The target is the copper chaperone PCu(A)C from Acetobacter.

Target sequence: MKLHAHLGILPALFAGLLVHTPAHAEDRDPGKSIPGQENAQKDIEITNVSMQLVRPAGHVYALYFTLTNKGENAHLVTNVSSASCRTLVGHHSDQESTSGTLSLFTHLSLPANTTLVFPHGGYHLLCLDPDPALKAGQNVTFTFSFLGGSSKDVTVAVDPGKATE

Starting minibinder sequence: MSFSKEERKKVAKEIVEEVLKRNPELKDIVEKYINKPEADIFLYNLSFQYKKGEKSFDEVAKKFREFLEYLKEVDENVLKDEEQ

Co-folded model of the target and the binder:
């Protein structure tokens, strides 16, 4: 009835009309607008690293650690990977997984002179679908990647103590 | 000794309130992230550093402000495509 205007809108061709280029389009390189990003591997320390089997039936390991940015510039963790884990995701010991928690280590901010602890009972990484041969005592290398393109490796032996289930 | 979950949450709340009081322009980024793991991890660590005497309250509030400012920069310049 009054709303027969349906026919008038379709051929819309949004070609460029919607150029809400909001910004002042000067920031083309995100790492460039934040000083010292190429130095993340020198500024970031990864310490107190432990790795444990936490779900034996599913062969799921957890990685616990401390991140310290001892530098004068902020940094961003953009990824964590390991050849021994098909999938690495964020997790919290007593919370159900959300997309925000699973993706936590794709965008973790580390301001200058900051220490973040990832302890048992809190936020940590889960290693899913690990190498089937992985067992206690074996070394696993994890690579933390940062905004600006640098990365840092840490190697940890799988803790022989172990979780029930 | 113990720094109970309730005490930690109280300190975290006070940190957030102080930062917003002094920096109202950070309200939008706080609202976006306050319930996300990034903020939770950071506030947990700052509250603990305050309780241990490693940092004063002013120092932890300053660190949280710096975190929010960096997060705003990252959110605007690195994470523009906020796909669900």
């Amino acid at each position: 009835m009054k709303l027969h205007a349906h026919l008038g809108i379709l051929p819309a061709l949004f070609a460029g009309l919607l150029v809400h280029t909001p910004a002042h389009a000067e920031d083309r390189d995100p790492g460039k607008s934040i000083p010292g990003q190429e130095n993340a591997q020198k500024d970031i320390e990864i310490t107190n690293v432990s790795m444990q089997l936490v779900r034996p039936a599913g062969h799921v390991y957890a990685l616990y650690f401390t991140l310290t940015n001892k530098g004068e510039n902020a940094h961003l963790v953009t990824n964590v990977s390991s050849a021994s884990c098909r999938t690495l995701v964020g997790h919290h010991s007593d919370q159900e997984s959300t997309s925000g928690t699973l993706s936590l280590f794709t965008h973790l901010s580390l301001p200058a002179n900051t220490t973040l602890v990832f302890p048992h009972g809190g936020y940590h990484l889960l290693c899913l679908d690990p190498d089937p041969a992985l067992k206690a005592g074996q070394n696993v290398t994890f690579t933390f990647s940062f905004l600006g393109g640098s990365s840092k490796d840490v190697t940890v032996a799988v803790d022989p103590g172990k979780a029930t289930e | 000794m113990s720094f109970s979950k309730e005490e930690r949450k109280k300190v975290a709340k006070e940190i957030v309130e102080e930062v917003l009081k002094r920096n109202p322009e950070l309200k939008d980024i706080v609202e976006k992230y306050i319930n996300k793991p990034e903020a939770d991890i950071f506030l947990y660590n700052l509250s603990f550093q305050y309780k241990k005497g490693e940092k004063s309250f002013d120092e932890v509030a300053k660190k949280f402000r710096e975190f929010l400012e960096y997060l705003k920069e990252v959110d605007e310049n690195v994470l523009k495509d906020e796909e669900q």

All the structures here are predictions, and computation rather than experiment decides whether a substitution helps, hurts or leaves binding alone.

Round 1 makes Phe3Val in a loop near the binder's N-terminus, where the phenylalanine has no lasting contact with the target. Computed binding is essentially unchanged. Valine finds no partner either, so the starting design remains the reference, the best design so far, on which each round builds.

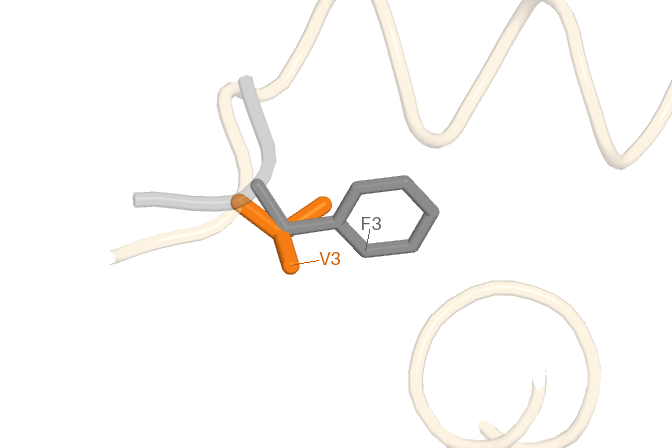
Phe3Val, with no target residue near enough to draw; close-ups show the old side chain in gray, the new one in orange and target residues in blue. Here and below, any dashes link polar atoms that lie close in one sampled model; the discussion ignores those that don't recur across predictions.

Round 2 tries Ile41Leu in the binder's third helix. The isoleucine rests against the target's Leu104, Phe118 and Tyr123. The modelled interface improves, and this design becomes the reference. Leucine keeps the two aromatic partners and lets go of Leu104, while the binder's Lys5 forms a salt bridge with the target's Asp94. Moving the side chain's branch point may let the binder settle a little differently, though the local contacts alone do not explain the gain.

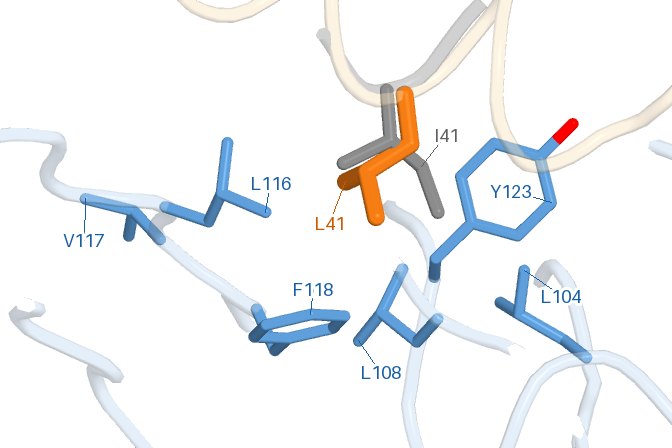
Ile41Leu among the target's Leu104, Phe118 and Tyr123.

Round 3 returns to Phe3Val, now alongside Leu41, with the phenylalanine still clear of the target. The prediction comes out level again. Valine touches nothing steadily, and the reference stands.

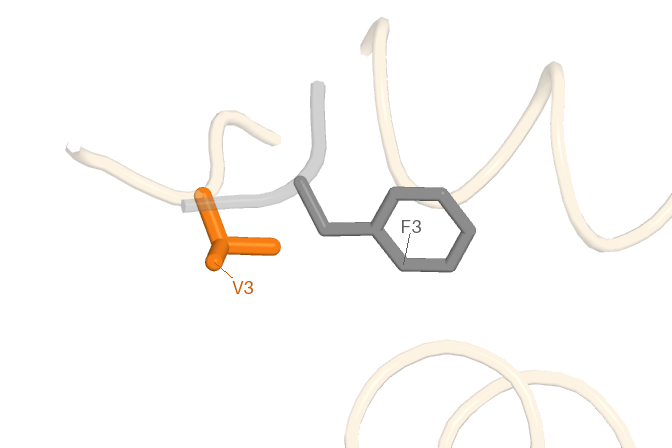
Phe3Val, with no target residue close enough to appear.

Round 4 pairs Tyr70Asn with Glu73Lys in the fourth helix. Tyr70 hydrogen-bonds to the target's Gln37 and lies against Ala74, His75 and Ser109, while Glu73 leans on the target's Ile34. Computed binding goes down, and the pair is dropped. Asn70 manages a hydrogen bond to Ser109 but none of the ring's packing, and Lys73 only grazes Ile34. Losing the broad aromatic surface is a plausible cause, although the charge reversal could also contribute.

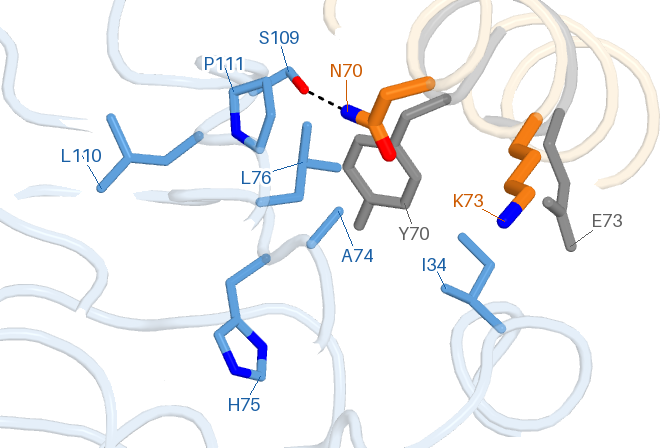
Tyr70Asn and Glu73Lys near the target's Ile34, Ala74, His75 and Ser109.

Round 5 combines Phe3Val, Leu41Ile and Phe42Leu. Phe3 is away from the interface, Leu41 sits on the target's Phe118 and Tyr123, and Phe42 covers its Pro111, Thr114 and Leu116. The result is more likely to bind, by the model, and all three substitutions are carried forward. The restored Ile41 regains Leu104 and adds Leu116, while Leu42 touches only Pro111. The binder's Tyr70 also gains packing on the target's Gln37 and Leu76, and its Leu71 reaches Ser109. Perhaps a smaller residue at 42 leaves room for Ile41 and lets both helices seat better, but its effect is not isolated.

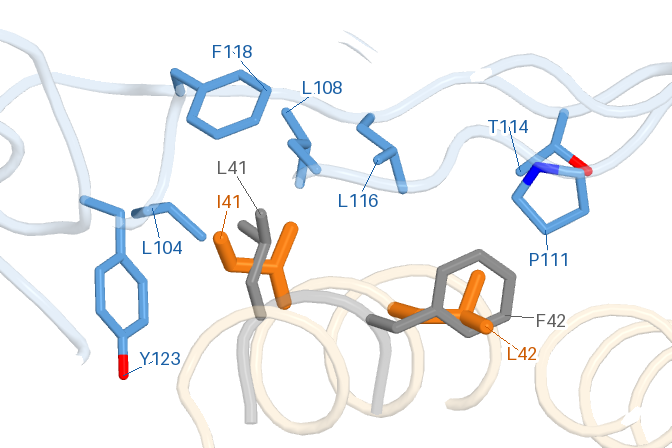
Leu41Ile and Phe42Leu beside the target's Leu104, Pro111, Leu116, Phe118 and Tyr123.

Round 6 brings Tyr33Phe, Asn45Tyr and Asn77Phe. Tyr33, in the second helix, rests on the target's His107. Asn45 lies on the target's Leu116 and hydrogen-bonds to the backbone of Val117, and Asn77 brushes its Pro30, Ser33 and Ile34. This design comes out far behind in the prediction and is discarded. Phe33 loses His107, Phe77 meets Pro30, and Tyr45 spreads over Thr114, Thr115 and Leu116 without the backbone bond. An exposed strand backbone suits an amide partner, so that bond may be missed, though any of the three could be responsible.

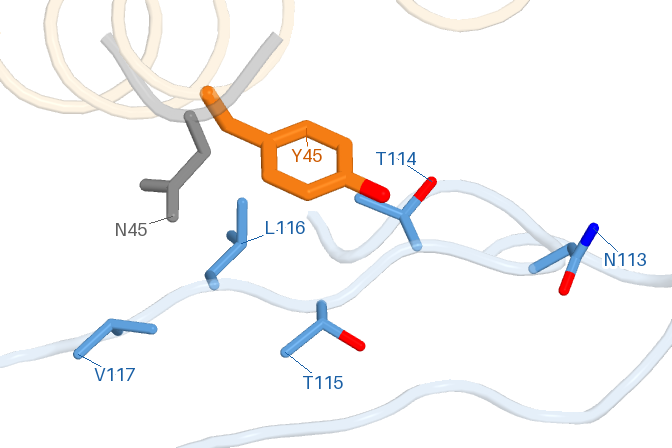
Asn45Tyr along the target's Thr114, Thr115, Leu116 and Val117.

Round 7 tests Val74Trp alone. This fourth-helix valine only skims the target's Ile34, Leu76, His107 and Leu147. The modelled interface deteriorates sharply, so valine stays. Tryptophan does pack against Leu76 and Leu147, but one turn away the binder's Tyr70 loses its hydrogen bond to the target's Gln37 and its packing on Gln37 and His75. The bulky indole seems to gain its contacts by unseating a more valuable neighbor.

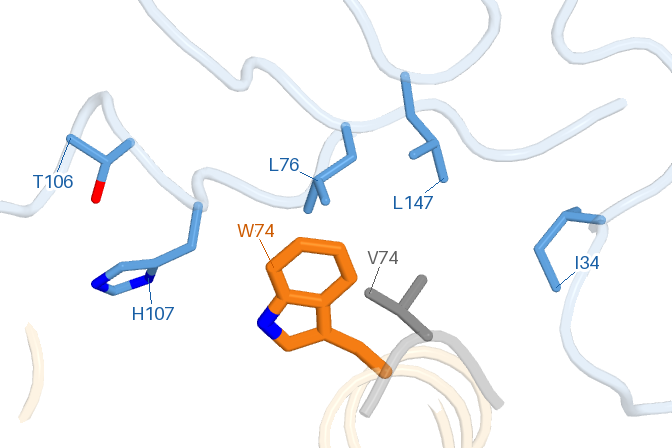
Val74Trp among the target's Ile34, Leu76, His107 and Leu147.

In round 8, Asn77Tyr replaces the asparagine that lightly touches the target's Pro30, Ser33 and Ile34. Computed binding holds steady, and the reference is kept. Tyrosine reaches the target's Leu76, Thr78 and Leu147, and the binder's Val78 picks up His107, while its Leu71 slips off Ser109. The gains and the loss may simply cancel. A ring is evidently tolerated here, which makes Phe77 a less likely culprit in round 6.

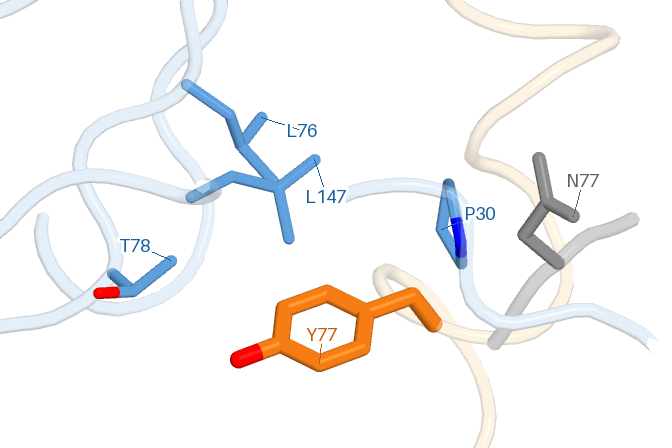
Asn77Tyr near the target's Pro30, Leu76, Thr78 and Leu147, with the old binder laid onto the new pose.

Round 9 makes Val74Thr, swapping a methyl group for a hydroxyl on the valine loosely surrounded by the target's Ile34, Leu76, His107 and Leu147. The design is much less likely to bind, by the model, and is set aside. Threonine remains faintly in touch with Ile34 and Leu147, and the binder's Leu71 leaves Ser109. A hydroxyl probably pays a price for sitting in these greasy surroundings without a hydrogen-bond partner. Taken with the tryptophan result, this suggests a site that needs something both compact and nonpolar.

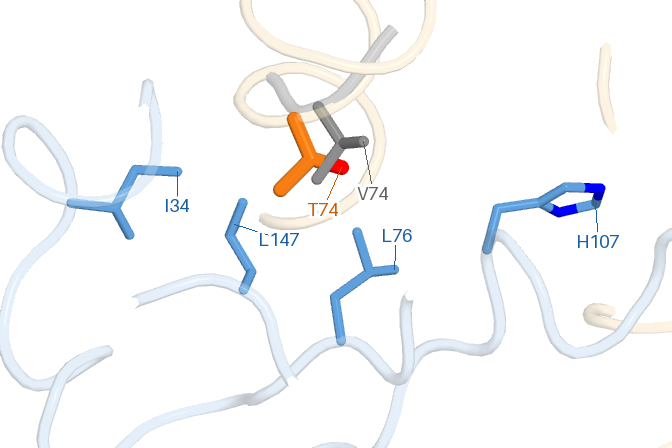
Val74Thr with the target's Ile34, Leu76, His107 and Leu147.

Round 10 shortens the leucine that sits against the target's Pro111, with Leu42Ala. Computed binding falls steeply, and leucine is retained. Alanine has no steady contact with the target, and the binder's Leu71 again loses Ser109. A lone methyl group may leave a gap at the interface or give too little support to the binder's own helices.

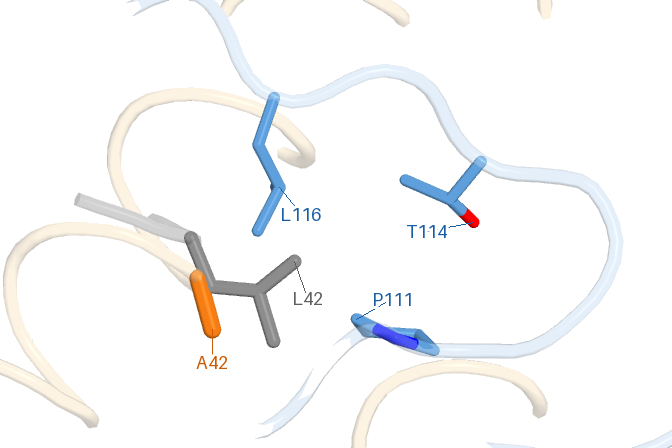
Leu42Ala opposite the target's Pro111, Thr114 and Leu116.

Round 11 tries Asp75Ser, at a fourth-helix position just within reach of the target's His107. The design draws level in the prediction, leaving the reference in place. Serine makes no lasting contact, which suggests the aspartate's charge adds little.

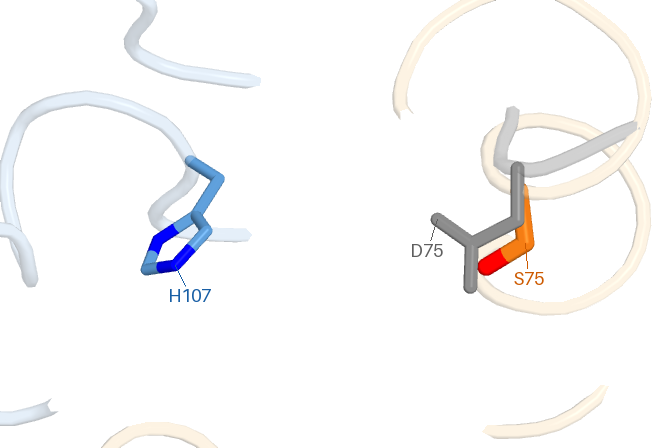
Asp75Ser near the target's His107.

Round 12 combines Ile41Ala, Asp75Glu and Asn77Gln. Ile41 nestles among the target's Leu104, Leu116, Phe118 and Tyr123, while Asp75 only brushes His107 and Asn77 the Pro30 region. Computed binding stays about the same, so none is adopted. Glu75 and Gln77 have no steady partners, and the binder shifts. Ala41 now lies against the target's Leu116, Val117 and Phe118, forming a backbone-to-backbone hydrogen bond with Val117. The binder's Lys9 pairs with the target's Asp94 and its Asn35 makes a backbone hydrogen bond to Tyr123, while its Asp40 loses a bond to Tyr123 and its Leu42 leaves Pro111. The new pose appears to compensate for the smaller side chain.

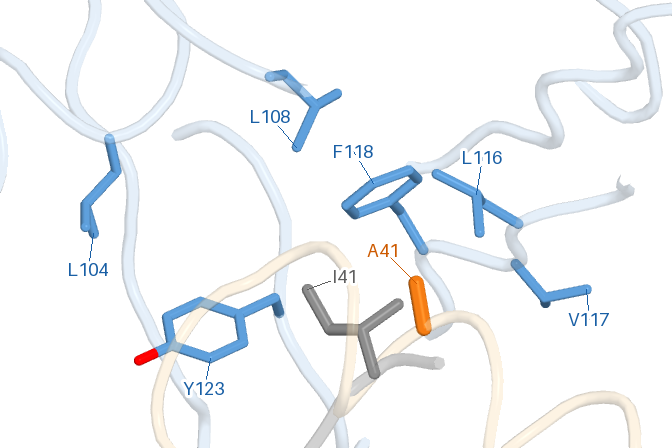
Ile41Ala beside the target's Leu116, Val117, Phe118 and Tyr123.

Round 13 uses Asn45Gly to remove the side chain that lies on the target's Leu116 and bonds to the backbone of Val117. The modelled interface deteriorates, and Asn45 stays. Glycine keeps neither interaction, and its flexibility may also weaken the helix. Both replacements tried here lose the Val117 bond, which supports the idea that it matters.

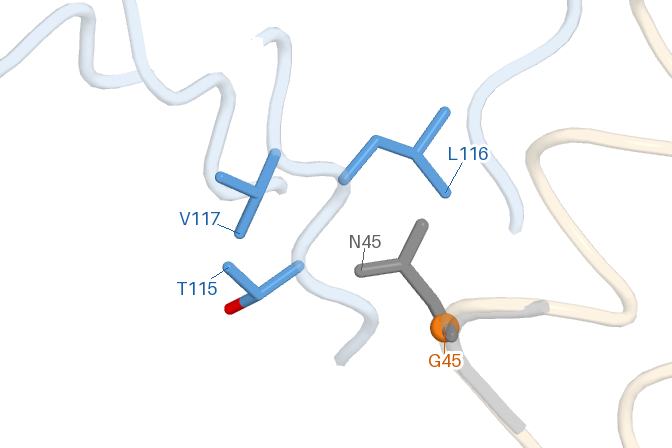
Asn45Gly facing the target's Thr115, Leu116 and Val117.

Round 14 makes Asp75Gln, again changing the aspartate at the fringe of the target's His107. The design is about as likely to bind as before, by the model, and the reference carries on. Like serine and glutamate, glutamine finds no steady partner, so the interface seems largely indifferent to this position.

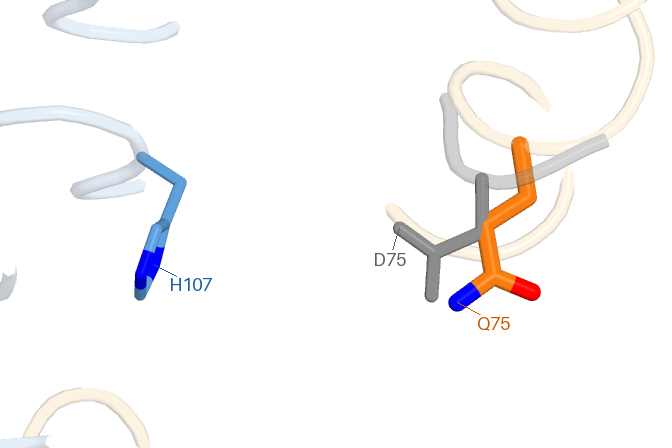
Asp75Gln near the target's His107.

Round 15 introduces Pro37Leu and Glu73Leu. The binder's Pro37, early in the third helix, touches the target's Gly100, Leu104 and Tyr123, and Glu73 lies against its Ile34. The pair comes out ahead in the prediction and becomes the new reference. Leu37 keeps Tyr123 and reaches Gly90 and Phe105, while Leu73 stays on Ile34. The binder's Glu38 now packs against Phe105 and hydrogen-bonds to the backbone of the target's Thr106 and His107. In exchange, its Asp40 gives up the bond to Tyr123, and its Ile41 leaves Leu104 and Leu116. Leu37 may fit the target's loop more closely, and Leu73 is a better chemical match for isoleucine than a charged residue, but their shares cannot be separated.

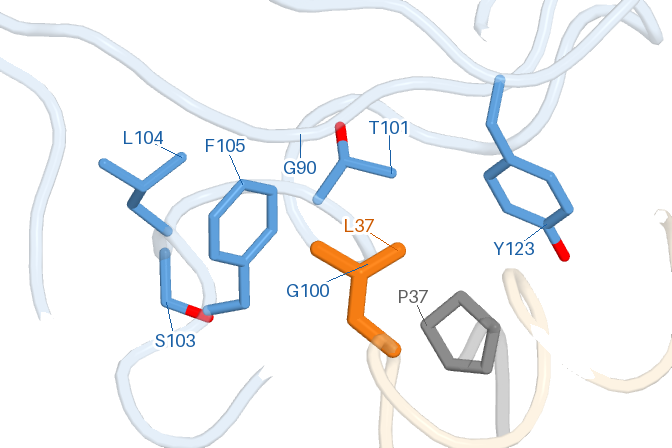
Pro37Leu among the target's Gly90, Gly100, Leu104, Phe105 and Tyr123.

Round 16 makes Phe67His, Leu71Arg and Gln84Glu. In the fourth helix, Phe67 rests on the target's Ser109, and Leu71 on both His107 and Ser109. Gln84, at the binder's tail, has no steady contact. Computed binding drops a long way, and the set is rejected. His67 touches Ser109 and Pro111, Arg71 trades its packing for a hydrogen bond to Ser109, and Glu84 stays free. The pose shifts, pulling the binder's Leu37 off Gly90 and its Glu38 off Phe105 and Thr106. Making two hydrophobic interface residues polar is the likeliest cause.

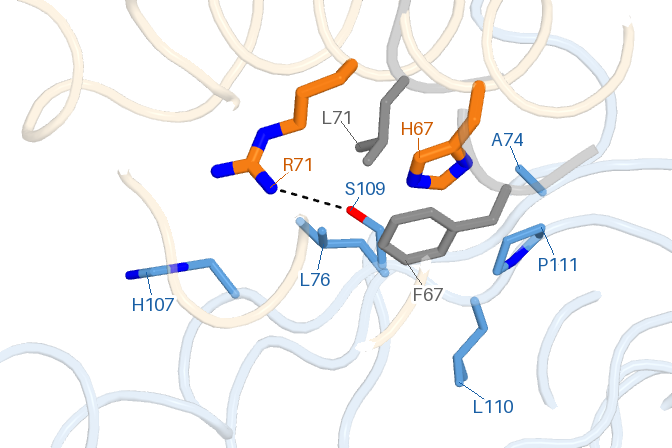
Leu71Arg and Phe67His beside the target's His107, Ser109 and Pro111.

Round 17 combines Gln49Leu, Tyr70Leu and Asn77Phe. Gln49 hydrogen-bonds to the backbone of the target's Thr115. Tyr70 bonds to the target's Gln37 and the backbone of Leu76, packing against both as well as Ala74, His75 and Ser109, while Asn77 skims the Pro30 region. The design finishes far behind in the prediction and is not kept. Leu49 hardly reaches Thr114, Leu70 settles on Ile34, Leu76 and Leu147, and Phe77 meets Arg28 and Pro30. The binder moves, and its Asn45 loses the bond to Val117. Leucine side chains cannot hydrogen-bond, so the design has probably lost anchors on both contact helices.

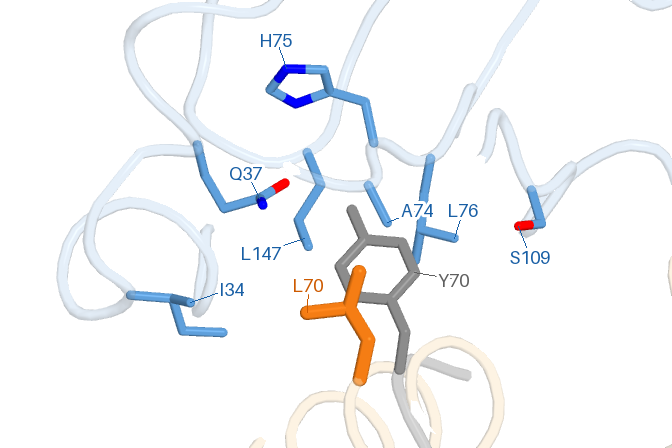
Tyr70Leu near the target's Ile34, Gln37, Leu76 and Leu147.

Round 18 joins Tyr70Leu to Tyr44His and Asp81Glu. Tyr70 has the same network around the target's Gln37 and Leu76, Tyr44 lies against its Tyr123, and Asp81 touches its Pro30. The design is less likely to bind, by the model, so the reference is unchanged. His44 loses Tyr123, and Glu81 only grazes the target's Asp27. Leu70 packs widely, on Ile34, Gln37, Ala74, His75, Leu76 and Leu147, but without the tyrosine's hydrogen bonds. Packing alone may not be enough here, although the other substitutions could share the blame.

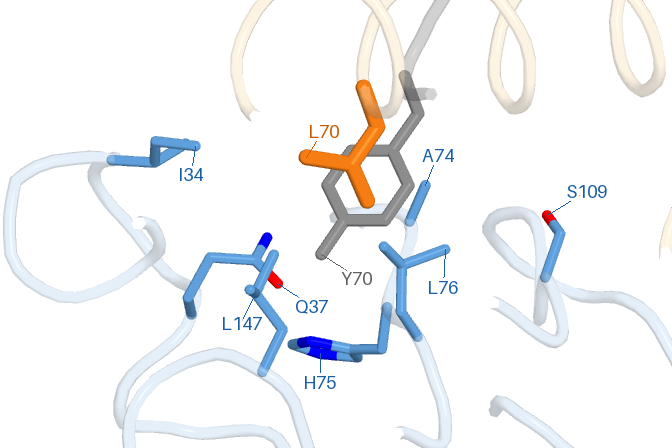
Tyr70Leu among the target's Ile34, Gln37, Ala74, His75, Leu76 and Leu147.

The best design overall comes from round 15. It carries Phe3Val, Pro37Leu, Phe42Leu and Glu73Leu, with position 41 back at isoleucine. It comes out far ahead of the start in the prediction, and its modelled interface is a confident one.

Final sequence: MSVSKEERKKVAKEIVEEVLKRNPELKDIVEKYINKLEADILLYNLSFQYKKGEKSFDEVAKKFREFLEYLKLVDENVLKDEEQ

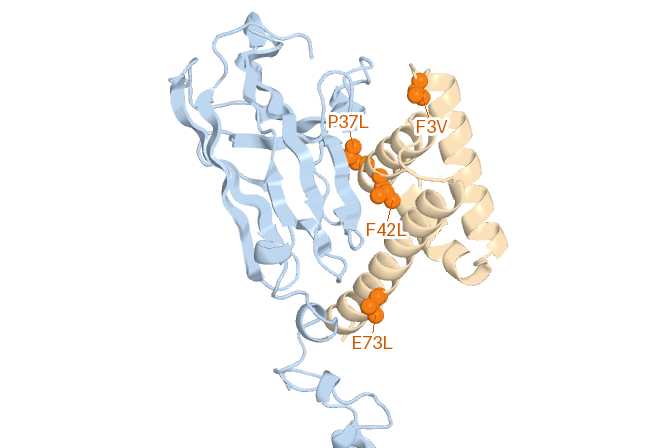
The final complex, with the target in pale blue, the binder in pale orange and side chains that differ from the start as orange spheres.

The predictions favor a binder that presents two helices to this target, mixing hydrophobic packing with hydrogen bonds to exposed backbone. On the third helix, Leu37 and Ile41 cover the target's Phe105 and Tyr123, with Ile41 also reaching Phe118, though position 41 accepts other aliphatic residues depending on context. The binder's Glu38, Asn45 and Gln49 supply polar side chains for the target's backbone at Thr106 and His107, Val117, and Thr115, respectively. Position 42 does much better with leucine than alanine, even though it has no steady target contact in the final model.

On the fourth helix, the predictions favor Tyr70, whose ring and hydroxyl offer both packing and hydrogen bonding around the target's Gln37 and Leu76. Every design lacking it falls behind, though always with other substitutions present. Hydrophobic residues appear to suit binder positions 67 and 71 over the target's Ser109, and 73 against its Ile34. Position 74 is best left compact and nonpolar, while 3 and 75 are forgiving and 77 shows no gain from extra contacts.

The changes to avoid, by the model, are bulk or a hydroxyl at 74, cutting back the side chains at 42 or 45, and probably making 67 and 71 polar or trading hydrogen-bonding residues for purely greasy ones.